# Antibody side chains at the surface of a bacterial STAS domain

The antibody Fv considered here covers a mostly helical patch on a bacterial STAS domain-containing protein, where leucines and isoleucines lie alongside serines and glutamates. All structures and binding effects are computed rather than measured, and the predictions may be mistaken.

Target: MVEVSVEENSVNIKGNIKSIDDYLAVKKSLQDLTDSGCRSIEVCFTDSVSITSSIIGFMLKLINVDKIDLRVSAGDKKLVSLLEELELSRIFQVREL

Starting design: VH: EVQLQQSGAELVKPGASVKLSCTASGFSYIGYFFHWVKQRPEQGLEWIGRILTGSGSTKYDPKFQGKATITADTSSNTAYLQLSSLTSEDTAVYYCARGFDLEYWGQGTTLTVSS VL: DIVLTQSQKFMSTSVGDRVSVTCKASQNVDDFLAWYQQKPGQSPKALIYSAFFRYSGVPDRFTGSGSGTDFTLTISNVQSEDLAEYFCQQYLRPPLTFGGGTKLEIK

Structure prediction before any mutation:
Amino acid sequence: MVEVSVEENSVNIKGNIKSIDDYLAVKKSLQDLTDSGCRSIEVCFTDSVSITSSIIGFMLKLINVDKIDLRVSAGDKKLVSLLEELELSRIFQVREL
Amino acid sequence: EVQLQQSGAELVKPGASVKLSCTASGFSYIGYFFHWVKQRPEQGLEWIGRILTGSGSTKYDPKFQGKATITADTSSNTAYLQLSSLTSEDTAVYYCARGFDLEYWGQGTTLTVSS
Amino acid sequence: DIVLTQSQKFMSTSVGDRVSVTCKASQNVDDFLAWYQQKPGQSPKALIYSAFFRYSGVPDRFTGSGSGTDFTLTISNVQSEDLAEYFCQQYLRPPLTFGGGTKLEIK
Repeated sequence: MVEVSVEENSVNIKGNIKSIDDYLAVKKSLQDLTDSGCRSIEVCFTDSVSITSSIIGFMLKLINVDKIDLRVSAGDKKLVSLLEELELSRIFQVREL
Repeated sequence: EVQLQQSGAELVKPGASVKLSCTASGFSYIGYFFHWVKQRPEQGLEWIGRILTGSGSTKYDPKFQGKATITADTSSNTAYLQLSSLTSEDTAVYYCARGFDLEYWGQGTTLTVSS
Repeated sequence: DIVLTQSQKFMSTSVGDRVSVTCKASQNVDDFLAWYQQKPGQSPKALIYSAFFRYSGVPDRFTGSGSGTDFTLTISNVQSEDLAEYFCQQYLRPPLTFGGGTKLEIK
């Protein structure tokens, strides 16, 4: 049960992405920003401790195919540590909130 | 479309070293993983390690530490696997794969270690 | 290391049948689970990522399910070209590991 909100070029995510409906909600918010012409996006995981492989894959597509300047902010150290173990911190430009 | 082309078959003597290559085409971005995977009959698939291009950061399965060295040349979109102190246990097909989730695979390179 | 166990080494089926290949992880891997098909003499072909999603070009009869430790690849309406070995693979924690494989034979 994830809550997704959009402010300017930021997608703010509360809760953990676990289901396909969660994935689709996050994907839609990011896709809407790119469709509106956004070339720089911040994805803020305010309290998430986990993330799905499908969202990682979609964000990598935005960076590598669509050439979006995408940055991840994480409020929980567990998510920061997970992204570091996956060796995605540099690619996602991870910052701790 | 990403395609991976691996170097040709190798026949080498025990104790030697060999360097296998894997070149990606259709590659237009940085910060991507190359993986190397070993396959012997009845032994299944064994992940050797990966390199994150751009940074050069590597990770290995501990059982290949000292045996395998993975490098990359980002200007040519090529990853390399060097295997040292070869023995008959190193006779296998070696695959490169690309992606965080190993989406794309090369055709494989057969290495035969024989006296 | 995370061990992936495919308890069925061999499975026999007939064209048109439904078959399920199982994979059990020794530790929670969330949805970081992929499935591969390898036909004789060929390199592995990626089928499923994130336990559930098909890669582009993979027929709808291949479906993935499960999360955590118990995963299933289901092939509905089996076709003769599905004769292959099927591997699961986790990509959450290095070393990345593969299941031992399940060879699917067509009667």

Residues are numbered sequentially along each chain, not by an antibody scheme. Antibody residues are labelled heavy or light; all others belong to the target.

At the start, heavy Phe100 lies against Ile56, Leu60, Leu86 and Leu88. Light Asp31, light Phe32, light Ser50 and light Tyr91 surround Ser53. Salt bridges join heavy Arg50 to Glu87 and light Arg93 to Glu85. Each step modifies the current lead, initially this design, and is compared with it.

1. Heavy Leu52→Pro with light Leu92→Val gives a large predicted loss. The proline gives up leucine's contact with Ile91, while the valine grazes Leu86 as its predecessor does. Heavy Tyr32 leaves Asn64, although heavy Lys59 gains a salt bridge to Glu87. Proline may distort its loop, but the swaps are not tested separately.

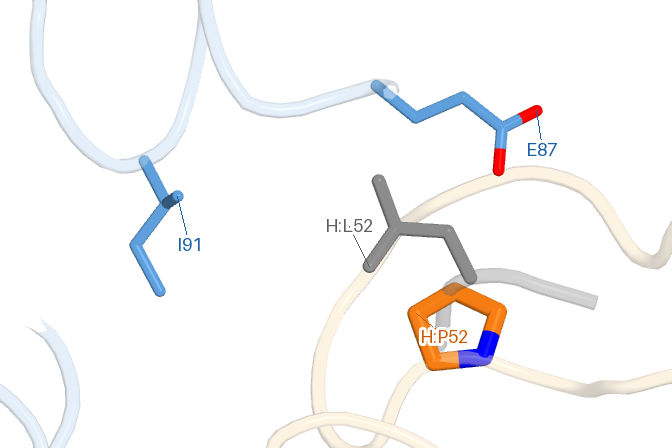
Heavy Leu52→Pro, with the old side chain gray, the new one orange, and target Glu87 and Ile91 blue. Here and below, any dashes link polar atoms that lie close in one sampled model; a bond that most other predictions lack is treated as absent in the text.

2. Heavy Phe33→Ala with light Tyr91→Trp ranks far lower. In the current lead, the phenylalanine rests against Glu87 and the tyrosine hydrogen-bonds to Ser53. The variant cannot be placed reliably on the target. Alanine removes a ring, and tryptophan adds bulk without a hydroxyl, so either could be responsible.

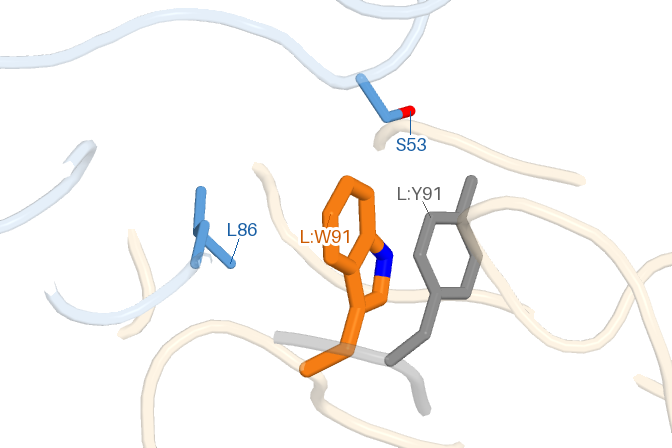
Light Tyr91→Trp beside target Ser53 and Leu86.

3. Heavy Thr53→Val leaves predicted affinity about the same. A methyl replaces a hydroxyl with little change in shape, and neither residue makes lasting contact with the target. The swap is not kept.

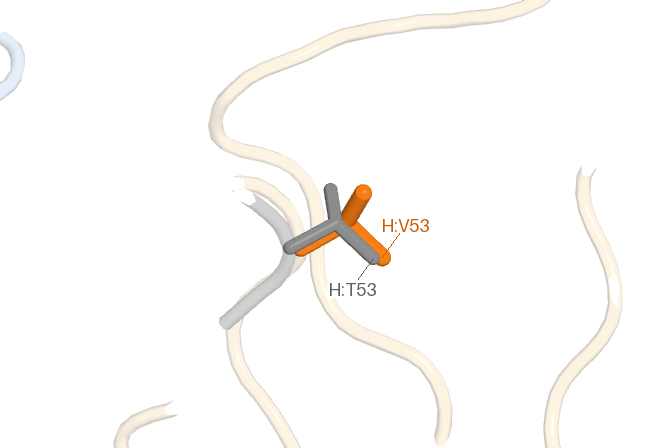
Heavy Thr53→Val, with no target residue near enough to show.

4. Light Arg93→Lys ranks about level with the current lead. Lysine preserves the positive charge but loses the salt bridge to Glu85, suggesting that this pairing contributes little. Arginine stays.

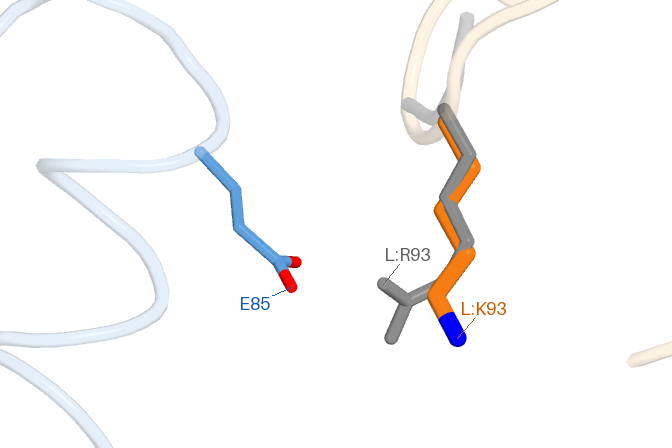
Light Arg93→Lys with target Glu85.

5. Light Phe53→Val makes little difference to predicted binding. The ring lies against Tyr23 and Ser54, which the shorter valine scarcely reaches. Heavy Tyr29 also loses Asn64, heavy Leu52 loses Ile91, and light Ser50 loses its hydrogen bond to Ser53. These losses do not explain the level result, and the swap is set aside.

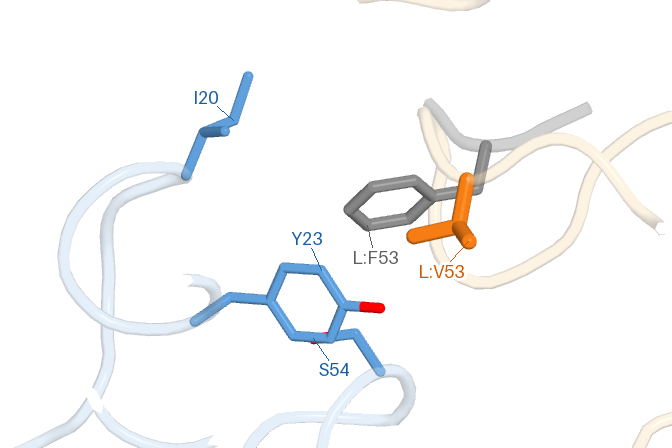
Light Phe53→Val near target Ile20, Tyr23 and Ser54.

6. Heavy Tyr29→Gln with light Asp31→Arg is predicted to weaken binding greatly. The antibody adopts a different pose, with heavy position 29 moving from Asn64 to Asp35. Whereas the aspartate touches Thr52 and hydrogen-bonds to the Ser53 backbone, the arginine forms salt bridges with Glu42 and Asp69, close to the like-charged Arg71. A long, positive side chain may fit the original site poorly, though the glutamine could also contribute.

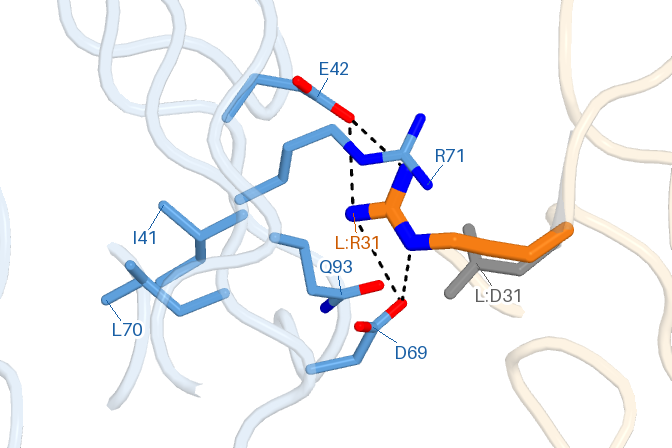
Light Asp31→Arg near target Glu42, Asp69 and Arg71, with the old binder laid onto the new pose.

7. Heavy Gly31→Asn with light Asp30→Ser brings a predicted gain. Asparagine settles against Ile91, which glycine only brushes, while light position 30 has no stable contact before or after. The added packing is a plausible cause, but removing a negative charge may matter too. Both swaps enter the current lead.

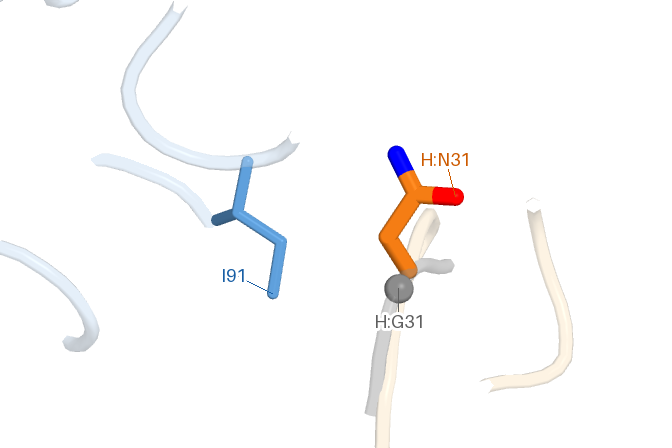
Heavy Gly31→Asn beside target Ile91.

8. With light Asp31→Ser and light Phe53→Leu, predicted affinity decreases sharply. Serine loses aspartate's hydrogen bonds to the backbone of Ser53 and Ser54, whereas leucine retains Tyr23 and Ser54 and adds Ile20. New contacts appear elsewhere, including a backbone hydrogen bond between heavy Asn31 and Asn64, but light Ser50 loses its bond to Ser53, light Phe32 leaves Thr52, and heavy Phe33 leaves Glu87. Disrupted bonding around Ser53 is the likeliest explanation.

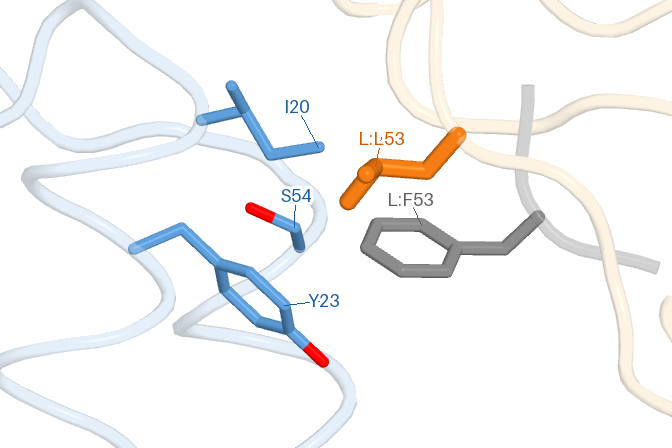
Light Phe53→Leu near target Ile20, Tyr23 and Ser54.

9. Heavy Thr53→Val with light Tyr55→His leaves the ranking essentially unchanged. Neither position engages the target steadily in either form, consistent with step 3. Neither swap is carried forward.

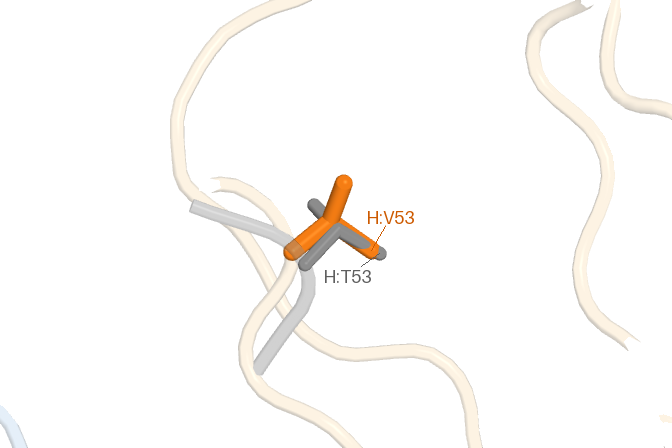
Heavy Thr53→Val, with no target residue close enough to draw.

10. Light Phe52→Val is predicted to be roughly neutral. The ring's contact with Ile20 dwindles to a slight touch, so a large side chain seems dispensable here. The current lead keeps phenylalanine.

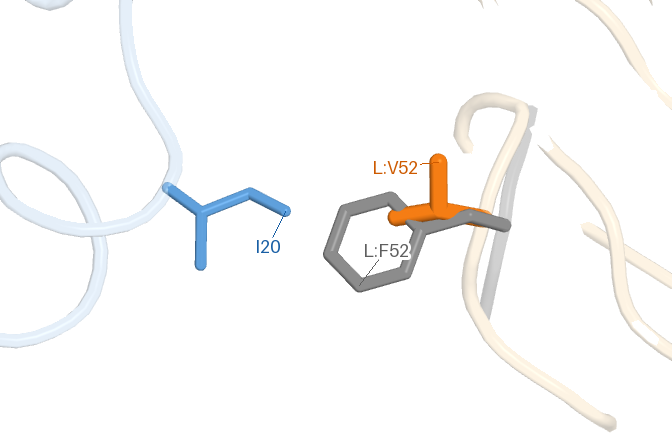
Light Phe52→Val beside target Ile20.

11. Light Ser50→Thr produces a large predicted loss. Threonine still touches Ser53 and bonds to the Ser54 backbone, but the hydrogen bond to Ser53 disappears. Light Asp31 also loses its packing against Ser53 and its bond to the Ser54 backbone. The extra methyl probably crowds a closely fitted polar network.

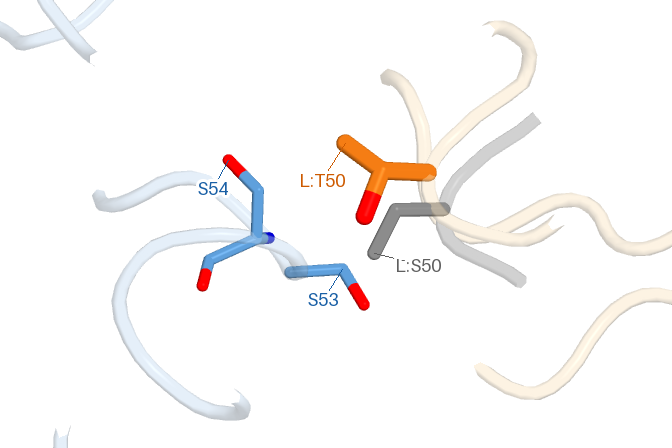
Light Ser50→Thr with target Ser53 and Ser54.

12. Light Phe32→Leu with light Phe53→Tyr ranks much lower. Before the swaps, light Phe32 spans Thr52, Ser53, Ile56 and Leu86, and light Phe53 meets Tyr23 and Ser54. No dependable arrangement emerges afterwards. Leucine may cover too little surface, or tyrosine's hydroxyl may be hard to accommodate.

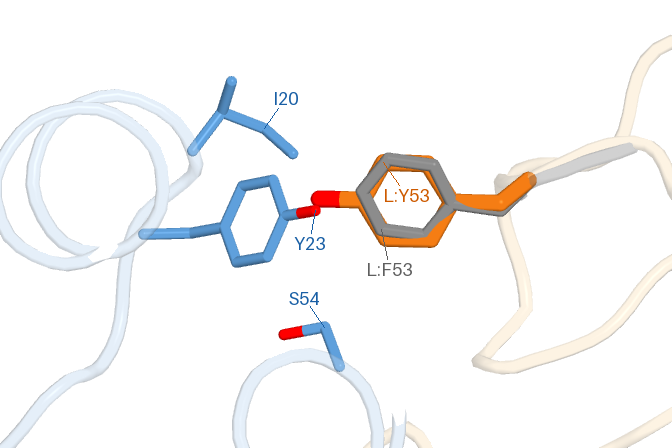
Light Phe53→Tyr near target Ile20, Tyr23 and Ser54, with the variant laid onto the earlier pose.

13. Heavy Ser28→Pro with light Asp31→Leu is predicted to weaken binding severely. The serine only skims Lys67, while the aspartate bonds to the backbone of Ser53 and Ser54. The variant's placement is uncertain, but a leucine side chain cannot make those bonds. Proline may impose its own cost by restricting the loop.

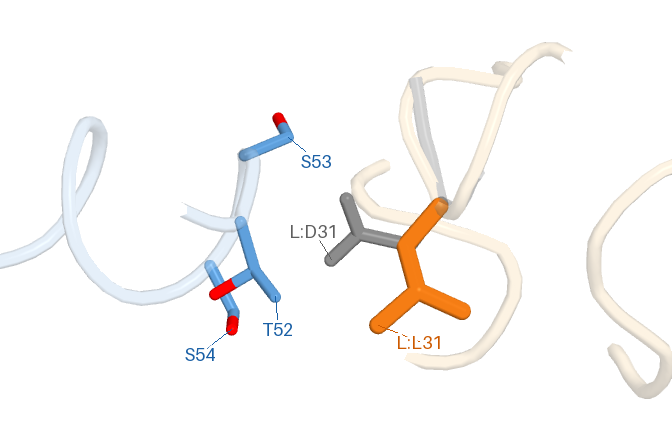
Light Asp31→Leu near target Thr52, Ser53 and Ser54, with the variant laid onto the earlier pose.

14. With heavy Ser28→Asp and heavy Glu103→Asp, predicted affinity increases. At heavy position 28, a marginal contact with Lys67 becomes a salt bridge; heavy position 103 still lacks a steady partner. Heavy Phe33 gains Leu88, and heavy Tyr29 loses Asn64. The charge pairing is a likely contributor, although it is not isolated. Both swaps join the current lead.

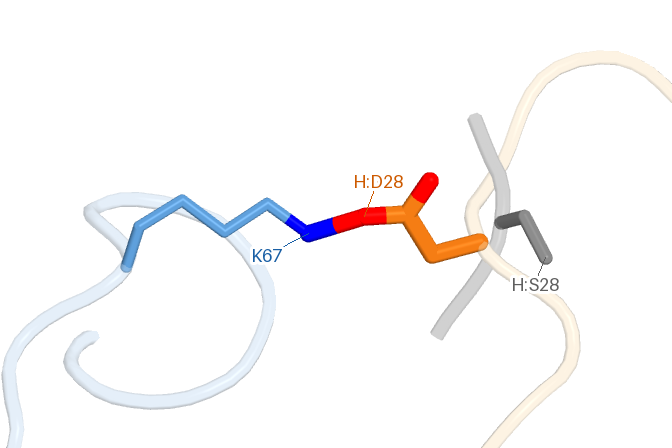
Heavy Ser28→Asp beside target Lys67.

15. Light Phe53→Leu, now alone, ranks higher and is carried forward. Leucine maintains the contacts with Tyr23 and Ser54. Light Ser50 adds a hydrogen bond to the Ser53 backbone and light Phe52 reaches Ser54, although heavy Leu52 loses Ile91. Leucine may let the loop settle closer while retaining reach that valine lacks. This points to light Asp31→Ser as the liability in step 8, though the background has since changed.

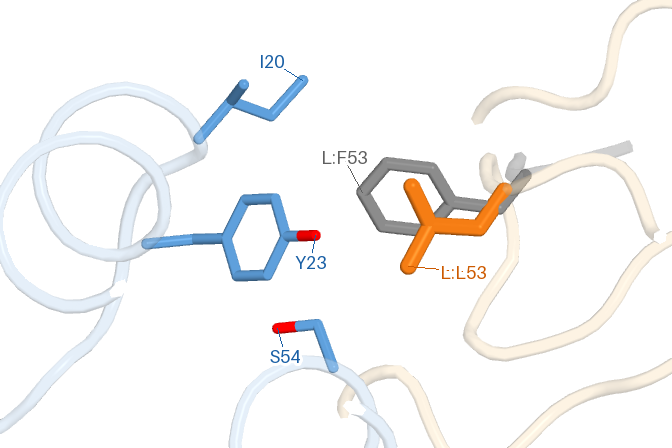
Light Phe53→Leu with target Ile20, Tyr23 and Ser54.

16. Light Ser50→Pro lowers predicted affinity steeply. Serine's hydrogen bonds to Ser53 and Ser54 vanish, leaving only packing against Ser54, and light Phe52 and light Leu53 both lose that residue. Proline has neither a hydroxyl nor a backbone NH. Together with step 11, this suggests that the site needs both small size and hydrogen bonding.

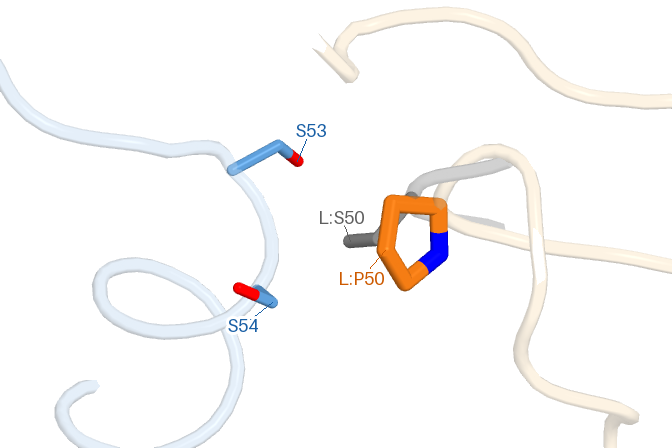
Light Ser50→Pro beside target Ser53 and Ser54.

17. Heavy Phe33→Ile with light Asp31→Thr gives a large predicted loss. The swaps remove a ring lying against Glu87 and Leu88 and a carboxylate bonded to Ser53 and Ser54. The resulting complex is too uncertain to interpret. Both positions figure in earlier losses, but neither is ever changed alone.

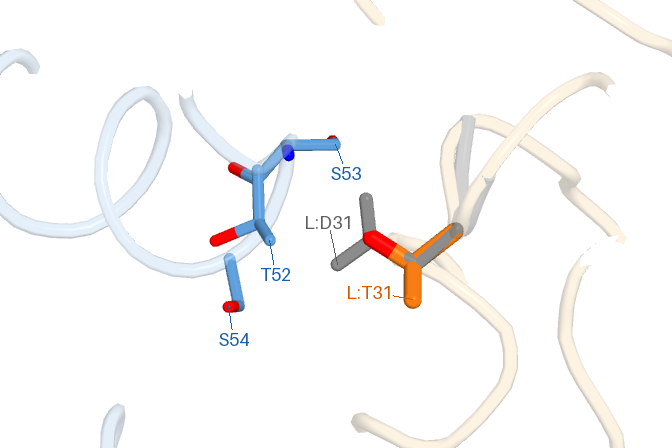
Light Asp31→Thr near target Thr52, Ser53 and Ser54, with the variant laid onto the earlier pose.

18. Heavy Tyr29→Phe ranks about the same. The tyrosine touches Asn64 again in the current lead, whereas phenylalanine holds no consistent contact. This interaction comes and goes between models and appears minor. Tyrosine stays.

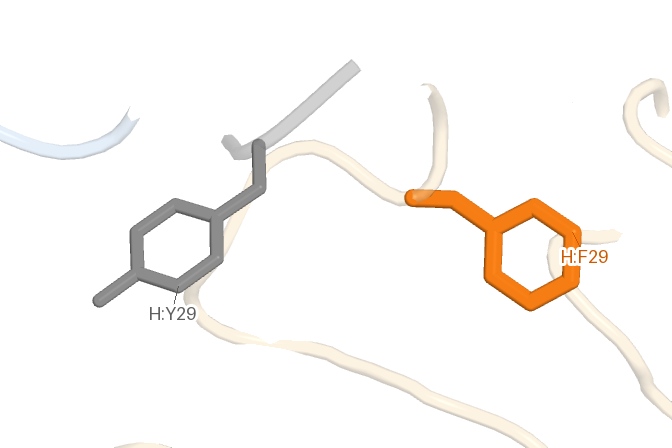
Heavy Tyr29→Phe, with the old binder laid onto the new pose and no target residue near enough to show.

The best design is the one from step 15, which ranks far higher than the start and has a confidently predicted interface. It carries heavy Ser28→Asp, heavy Gly31→Asn, heavy Glu103→Asp, light Asp30→Ser and light Phe53→Leu.

Final design: VH: EVQLQQSGAELVKPGASVKLSCTASGFDYINYFFHWVKQRPEQGLEWIGRILTGSGSTKYDPKFQGKATITADTSSNTAYLQLSSLTSEDTAVYYCARGFDLDYWGQGTTLTVSS VL: DIVLTQSQKFMSTSVGDRVSVTCKASQNVSDFLAWYQQKPGQSPKALIYSAFLRYSGVPDRFTGSGSGTDFTLTISNVQSEDLAEYFCQQYLRPPLTFGGGTKLEIK

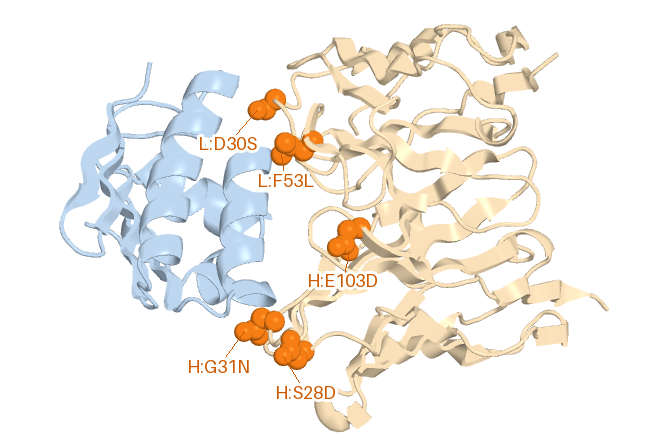
The final complex, with the target pale blue, the binder pale orange and side chains that differ from the start as orange spheres.

Against this target, the predictions favor a close polar fit around Ser53 and Ser54, supplied by light Ser50, light Asp31 and light Tyr91. The evidence is most direct for light Ser50. Beside this network, light Phe32, heavy Phe33 and heavy Phe100 cover the hydrophobic surface, and heavy Arg50 and heavy Ser57 bond to Glu87, although the last three antibody positions are never varied.

Around that core, the predictions favor leucine at light 53 against Tyr23 and, on the evidence of paired swaps, aspartate at heavy 28 facing Lys67 and asparagine at heavy 31 against Ile91. They tolerate valine at light 52, lysine at light 93 and phenylalanine at heavy 29. They disfavor threonine or proline at light 50, as well as the combinations that replace light Asp31, put proline at heavy 28 or 52, or remove the ring from light Phe32 or heavy Phe33.